A lysine on a helix of the target, a DUF4287 domain-containing protein from Bacteroidota, sits where the heavy and light chains of an antibody Fv meet. In the starting design, heavy-chain leucines lie against it while the light chain supplies a salt bridge and a hydrogen bond. However plausible they look, the structures and binding effects described here are computed, not measured.

Target sequence: MSFQAYLDNIKTKTGNSADQFKKLAEKKGFVKKNDLTEGTKAGDIIKWLKEGYDLGHGHAMVLVAYFKGKRE

Starting design: VH: QVQLVQSGAEVKKPGASVKVSCKASGYTFTKFNIHWVRQAPGQGLEWMGWINPETGNTNYAQKVQGRVTMTADTSTSTAYMDLRSLRSDDTAVYYCARLNLKTGLDVWGQGTTVTVSS VL: DIVMTQTPLSLSVTPGQPASISCKSSQSLVDSDGINNLYWYLQKPGQPPQLLIYEASNRFSGVPDRFSGSGSGTDFTLKISRVEAEDVGIYYCMQVIKVPFTFGQGTKVEIK

Computed backbone of the complex, before any changes:
């Protein structure tokens, strides 16, 4: 599956787009612009997504990549 | 017990509209997408689209794009599917179903028969 | 769109005998978690579909252990070890990896 296809799967399963998740991550202080904020680890975001949205590790890592600027 | 209860059968003429309701109980309505699936007489299952009740986000199957509107009322825990410009080939049983991330479409409504005839 | 192909389309089974249904997808159903996004449903006469198997191989709550699912990627199988009268209906596989969600054509299971 392409990167976009993984993002589409996340949107279908959760009802939230990658951009909507990014805005939520920005509000939590995890993301600024196209990078993780200083001191934020991918594991913090993965835990937040698992606890808040029941997302598995692979889905969470796709979103982390998106937060860090990946689009392809 | 998680339950989806749908509105009653409808008989419509071509060109009319139908709005089917799907009332949820026994779970947090806003945490799960609601999907709509239809089944023409003697035929298989055809996915129509989904709505996120929390945000109002939707995604529609191309075959019904432009004729369907899916909405949700969080105050009554009810999802709606409005299908306009009805044709005879829209005659079907319409189901709502809840999507769970692990178990998929794990709870289904009882179905609503929509008959479109002249 | 992902095409889901079921075989056979119809089965006539003597009670107590096994049944096997194949479902093949036109694309891999494996998601970014490594999970097969393949589901099996039974639609009994006059009823909505009911979930039997989720994520290719897990029985849903309340489903008898005579039902089992297997397979991965693009090739999946539903088996009923001993068919009972209450198992009559149409079985569908469904994928949720990509919209539109698509179903197999259905396999009608009847008692001989």
């Amino acid at each position: 599956m392409s990167f976009q296809a993984y993002l589409d799967n996340i949107k279908t399963k959760t009802g939230n787009s990658a951009d909507q998740f990014k805005k939520l991550a920005e509000k939590k202080g995890f993301v600024k612009k196209n990078d993780l904020t200083e001191g934020t680890k991918a594991g913090d975001i993965i835990k937040w997504l698992k606890e808040g949205y029941d997302l598995g590790h692979g889905h969470a890592m796709v979103l982390v990549a998106y937060f860090k600027g990946k689009r392809e | 017990q998680v339950q989806l209860v749908q509105s009653g059968a409808e008989v419509k003429k071509p060109g009319a509209s139908v709005k089917v309701s799907c009332k949820a109980s026994g779970y947090t309505f806003t945490k799960f997408n609601i999907h709509w699936v239809r089944q023409a007489p003697g035929q298989g299952l055809e996915w129509m689209g989904w709505i996120n009740p929390e945000t109002g986000n939707t995604n529609y199957a191309q075959k019904v794009q432009g004729r369907v509107t899916m909405t949700a009322d969080t105050s009554t825990s009810t999802a709606y599917m409005d299908l306009r410009s009805l044709r005879s080939d829209d005659t079907a049983v319409y189901y709502c179903a809840r999507l769970n991330l692990k178990t998929g479409l794990d709870v289904w409504g009882q179905g609503t028969t929509v008959t479109v005839s002249s | 769109d992902i095409v889901m192909t079921q075989t056979p389309l119809s089965l006539s089974v003597t009670p107590g005998q096994p049944a096997s249904i194949s479902c093949k997808s036109s694309q891999s159903l494996v998601d970014s978690d490594g999970i097969n996004n393949l589901y099996w449903y039974l639609q009994k006469p006059g009823q909505p579909p009911q979930l039997l198997i989720y994520e290719a191989s897990n029985r849903f709550s309340g489903v008898p252990d005579r039902f089992s699912g297997s397979g991965s990627g693009t090739d999946f199988t539903l088996k009923i070890s001993r068919v009972e009268a209450e198992d009559v209906g149409i079985y569908y596989c469904m994928q949720v990896i990509k919209v539109p969600f698509t179903f197999g054509q259905g396999t009608k299971v009847e008692i001989k």

Numbering is sequential along each chain, making that lysine target Lys13. Each trial is compared with the baseline, the best design so far.

What does light D33Y do? In CDR-L1, Asp33 hydrogen-bonds to the backbone of target His57, Gly58 and His59 and to the His59 side chain, and rests against Gly56.

Prediction: The substitution is expected to hurt. The variant cannot be placed confidently on the target, probably because a bulky tyrosine cannot reproduce the hydrogen bonds of a compact carboxylate.

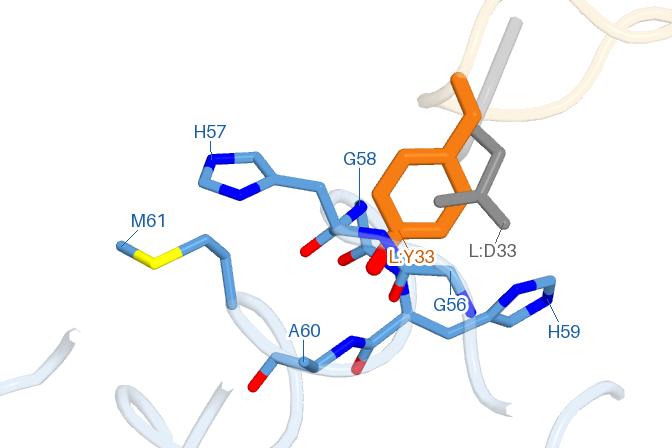
Light D33Y laid onto the baseline pose beside target Gly56 through Met61, with the old side chain gray, the new one orange and target residues blue. Throughout, dashed lines are the polar contacts of just the one model drawn; the discussion ignores those that don't recur across predictions.

How does light N37W fare? Asn37, also in CDR-L1, hydrogen-bonds to target Lys13.

Prediction: This is a predicted loss, with no dependable model of the complex. Tryptophan lacks the amide oxygen that can accept a bond from lysine, and may crowd the site.

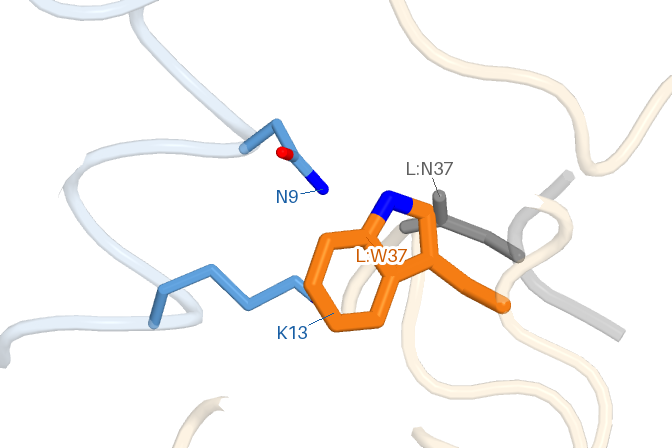
Light N37W with target Asn9 and Lys13.

What follows from heavy T55Q? Thr55 in CDR-H2 only grazes target Gly15, Asn16 and Gln20.

Prediction: The change is predicted to be neutral and is not kept. Glutamine merely brushes Asn16 and Gln20, apparently adding nothing firm.

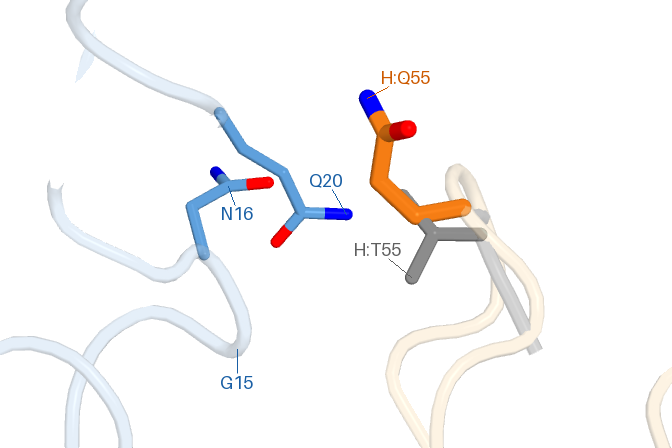
Heavy T55Q with target Gly15, Asn16 and Gln20.

What happens with heavy L101P? Leu101 in CDR-H3 lies against target Lys13 and Asp54.

Prediction: Proline is predicted to be deleterious. No reliable binding pose emerges; its ring restricts the backbone and may reshape the loop.

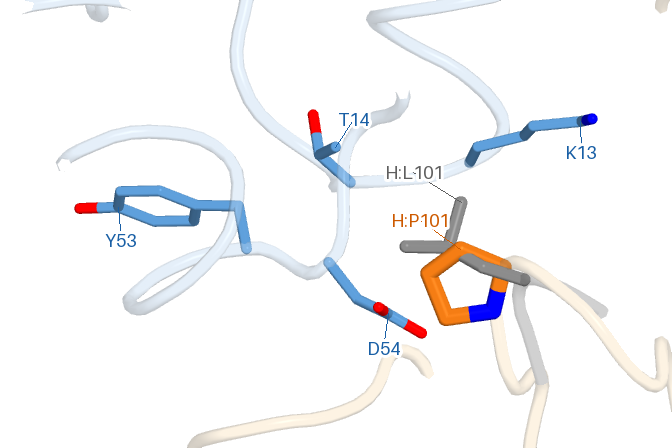
Heavy L101P with target Lys13, Thr14, Tyr53 and Asp54.

How does light S32I compare? Ser32 in CDR-L1 touches target Tyr6 and Gly58 and hydrogen-bonds to the His59 backbone.

Prediction: A predicted gain makes this the baseline. Isoleucine nestles against Tyr6, Gly58 and His59. Nonpolar contact with the rings plausibly outweighs the losses: light residues 32 and 33 no longer bond to the His59 backbone, and heavy Leu101 leaves target Asp54.

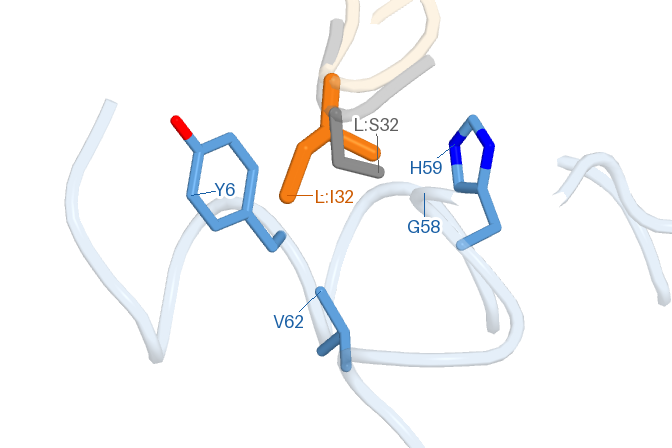
Light S32I with target Tyr6, Gly58, His59 and Val62.

What is the effect of light K98F? Lys98 in CDR-L3 makes no consistent contact with the target.

Prediction: It is expected to make little difference, so lysine stays. Phenylalanine reaches target Met1, Ala5, Asp8 and Asn9, and the contacts do not explain why this brings no benefit.

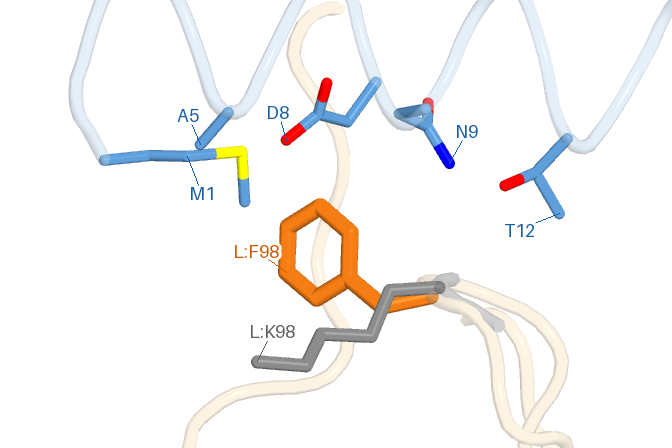
Light K98F with target Met1, Ala5, Asp8 and Asn9.

What does light I32L do? The baseline's Ile32 sits against target Tyr6, Gly58 and His59.

Prediction: The swap is expected to hurt, and isoleucine is retained. Leucine keeps Tyr6 and Gly58 but loses His59. The salt bridge from light Asp31 to target Lys13 also goes, although heavy Leu101 regains target Asp54. Because these side chains are isomers, their branching probably decides the fit.

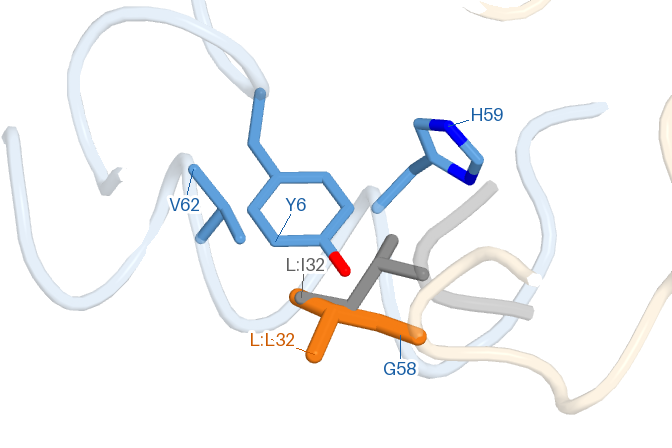
Light I32L with target Tyr6, Gly58, His59 and Val62.

How does heavy T55N fare? Thr55 now just skims target Gly15 and Asn16.

Prediction: Asparagine is predicted to be beneficial and joins the baseline. It hydrogen-bonds to Asn16 in the target loop. Glutamine offers the same amide without a gain, suggesting that the shorter side chain positions it better.

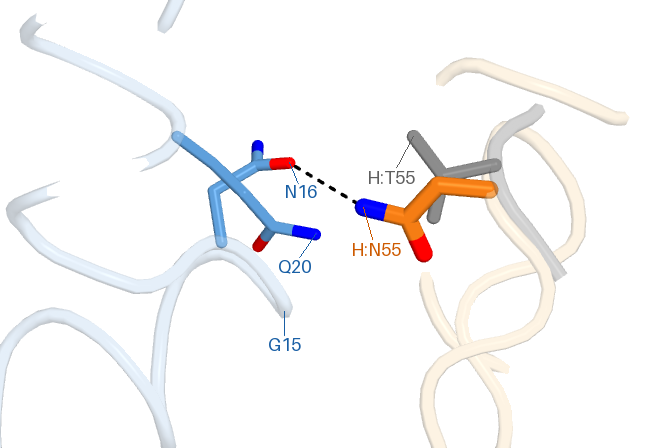
Heavy T55N with target Gly15, Asn16 and Gln20.

What comes of heavy K102Q? Lys102 in CDR-H3 has only glancing contact with target Asp54.

Prediction: The predicted effect is neutral, and the baseline stands. Glutamine finds no lasting partner, so the lysine's attraction to Asp54 probably contributes little.

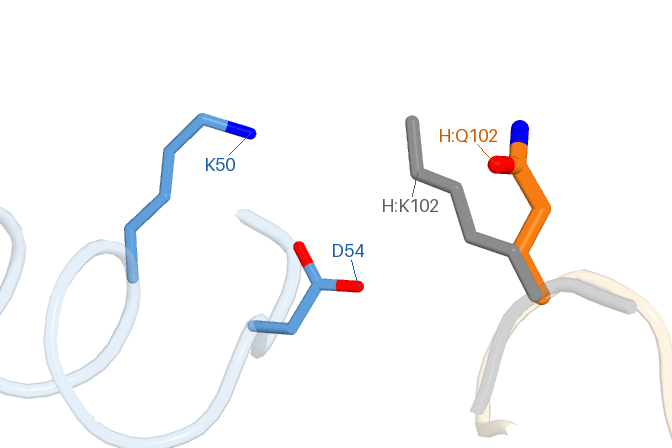
Heavy K102Q with target Lys50 and Asp54.

What happens with heavy N57R? Asn57 in CDR-H2 hydrogen-bonds to target Gln20 and the Gly15 backbone.

Prediction: The predicted loss is large. Those bonds vanish, arginine sits near target Lys11, and heavy Trp50 loses touch with that lysine, though heavy Leu101 recovers target Asp54. Repulsion between positive charges likely compounds the missing bonds.

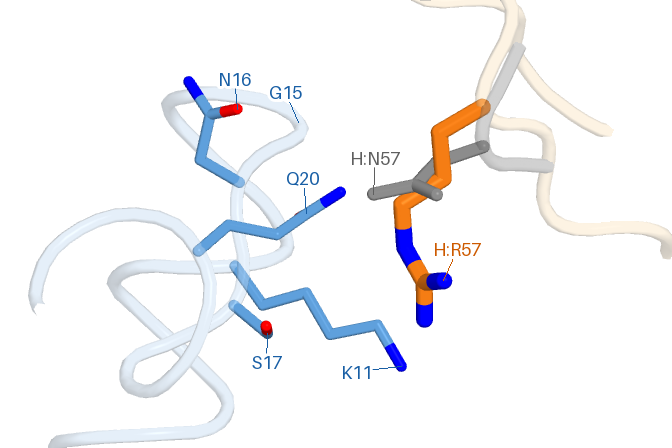
Heavy N57R with target Lys11, Gly15 and Gln20.

What results from heavy L99Q + heavy K102E + light V30I? In CDR-H3, Leu99 leans on target Lys13 and Lys102 grazes Asp54; in CDR-L1, Val30 brushes target Met1.

Prediction: Together they are predicted to be strongly deleterious, and the complex cannot be modelled with confidence. Glutamate might repel Asp54, and glutamine might suit the lysine's hydrocarbon stem less well, but no single cause is isolated.

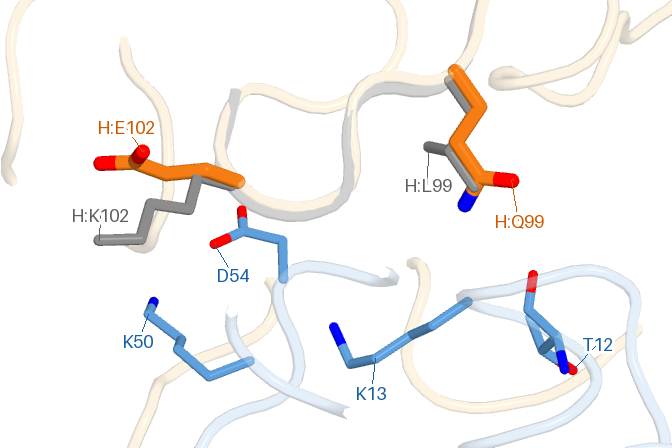
Heavy L99Q + K102E with target Thr12, Lys13, Lys50 and Asp54.

How does heavy W50Y compare? Trp50 in CDR-H2 covers target Lys11, Thr12 and Gly15.

Prediction: Tyrosine is predicted to be neutral and is not adopted. It keeps only the Gly15 contact, and light Val99 parts from target Thr12. The larger ring's extra coverage therefore seems dispensable here.

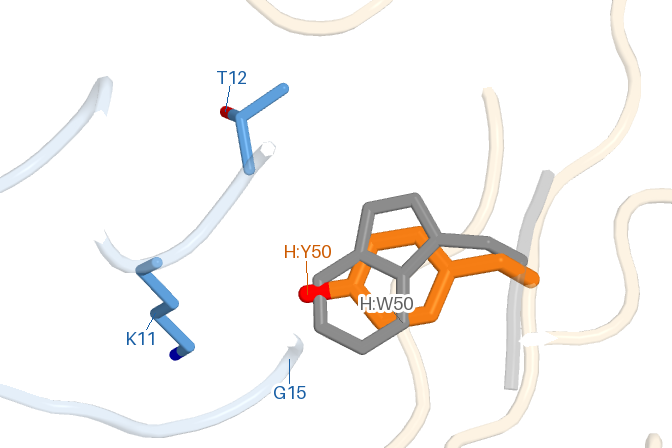
Heavy W50Y with target Lys11, Thr12 and Gly15.

What does heavy N52E + heavy N55D + light D31L do? In CDR-H2, Asn52 touches target Gly15 and bonds to its backbone, while Asn55 bonds to target Asn16. In CDR-L1, Asp31 forms the salt bridge with target Lys13 and contacts His59.

Prediction: The set is expected to hurt badly, leaving no trustworthy pose. Leucine cannot form the salt bridge, and neighbouring carboxylates may disturb CDR-H2, but their shares cannot be separated.

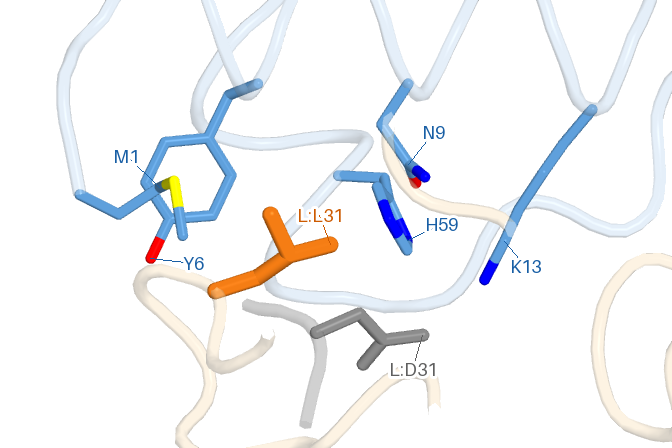
Light D31L with target Tyr6, Asn9, Lys13 and His59.

What follows from heavy L101R? In this baseline, Leu101 rests only on target Lys13.

Prediction: Arginine is expected to help and is carried forward. It hydrogen-bonds to the backbones of target Lys13 and Tyr53 and lies along both residues and Thr14. Light Asp33 gains a bond to the target Gly56 backbone, while heavy Leu99 loses target Lys13 and light Val99 loses target Thr12. A long side chain donating bonds to backbone carbonyls probably accounts for the gain.

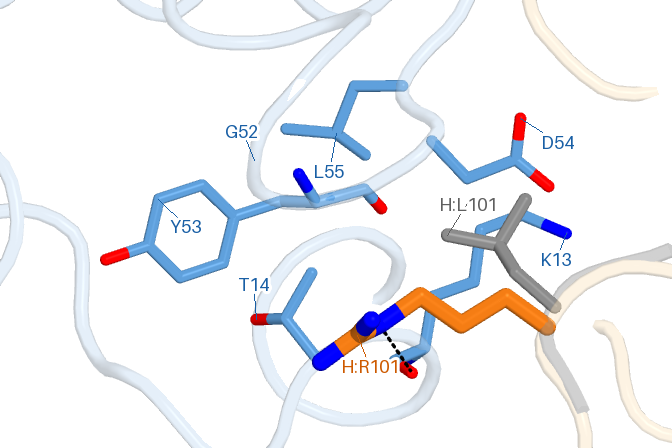
Heavy L101R with target Lys13, Thr14, Tyr53 and Asp54.

How does heavy W50Y + N57H + R101N fare? Trp50 touches target Lys11 and Gly15, Asn57 bonds to target Gly15 and Gln20, and Arg101 engages target Lys13, Thr14 and Tyr53.

Prediction: A large predicted loss leaves the baseline unchanged. Tyr50 scarcely reaches Lys11, and His57 trades asparagine's partners for contact and a hydrogen bond with Lys11. Asn101 touches Lys13 and bonds to the target Tyr53 and Asp54 backbones, while light Asp33 loses its bond to target Gly56. Since W50Y alone appears neutral, suspicion falls on the other substitutions or on the combination.

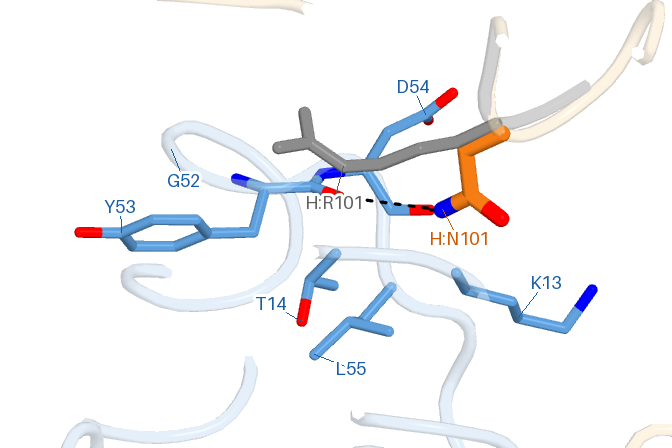
Heavy R101N with target Lys13, Thr14, Tyr53 and Asp54.

What happens with heavy N33Q + N52L + R101T? Asn33 in CDR-H1 skims target Lys11, Thr12, Thr14 and Gly15. Asn52 bonds to target Asn16 and the Gly15 backbone, and Arg101 to the target Lys13 and Tyr53 backbones.

Prediction: The combination is predicted to be beneficial and becomes the baseline. Gln33 hydrogen-bonds to the Thr12 and Lys13 backbones, both it and Leu52 rest on Gly15, and Thr101 meets target Asp54. The old bonds from positions 52 and 101 disappear, as does one from heavy Asn55 to the Gly15 backbone. Glutamine's longer reach may compensate, but no substitution can be credited alone.

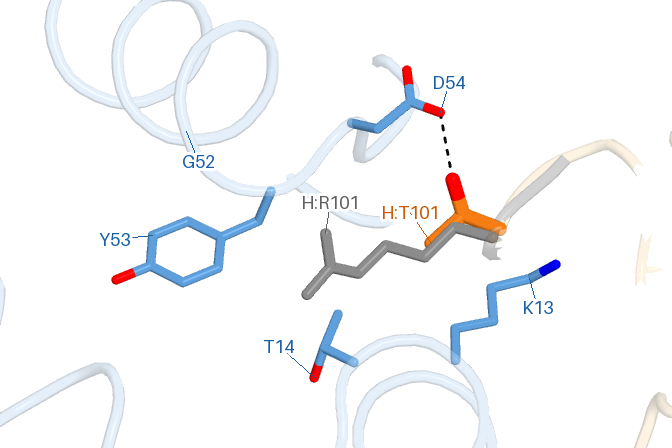
Heavy R101T with target Lys13, Thr14, Tyr53 and Asp54.

The best design overall carries heavy N33Q + N52L + T55N + L101T and light S32I. It shows a large predicted gain over the start, with a confidently modelled interface.

Final design: VH: QVQLVQSGAEVKKPGASVKVSCKASGYTFTKFQIHWVRQAPGQGLEWMGWILPENGNTNYAQKVQGRVTMTADTSTSTAYMDLRSLRSDDTAVYYCARLNTKTGLDVWGQGTTVTVSS VL: DIVMTQTPLSLSVTPGQPASISCKSSQSLVDIDGINNLYWYLQKPGQPPQLLIYEASNRFSGVPDRFSGSGSGTDFTLKISRVEAEDVGIYYCMQVIKVPFTFGQGTKVEIK

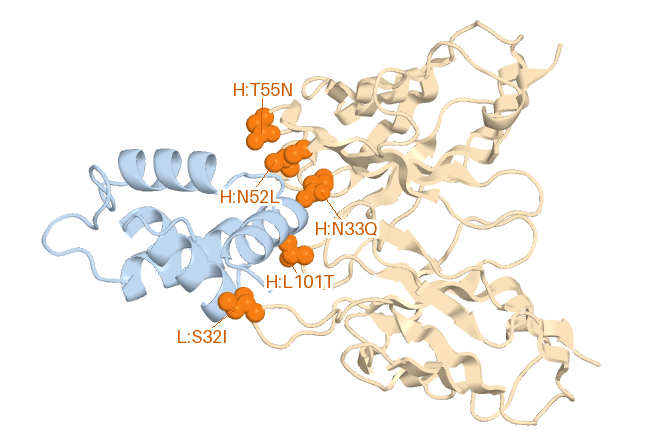
The whole final complex, with the target pale blue, the binder pale orange and side chains that differ from the start as orange spheres.

For this target, the predictions favor a light chain that meets target Lys13 with a carboxylate at position 31 and a small amide at 37. Near target Tyr6, Gly58 and His59, they favor isoleucine at light 32 and aspartate at light 33. Light Ile97 and Phe101, never varied, add modelled contacts with target Met1, Asn9 and Thr12.

On the heavy chain, they favor asparagines at 55 and 57 to hydrogen-bond with target Gly15, Asn16 and Gln20, and accept either tryptophan or tyrosine at 50. Arginine at 101 is favored over leucine, while threonine there is supported only alongside heavy Gln33 and Leu52.

The predictions argue against bulky aromatics at light 33 and 37, leucine at light 32, proline at heavy 101, and positive charge at heavy 57 beside target Lys11. Added contact alone, as at light 98, need not improve predicted binding.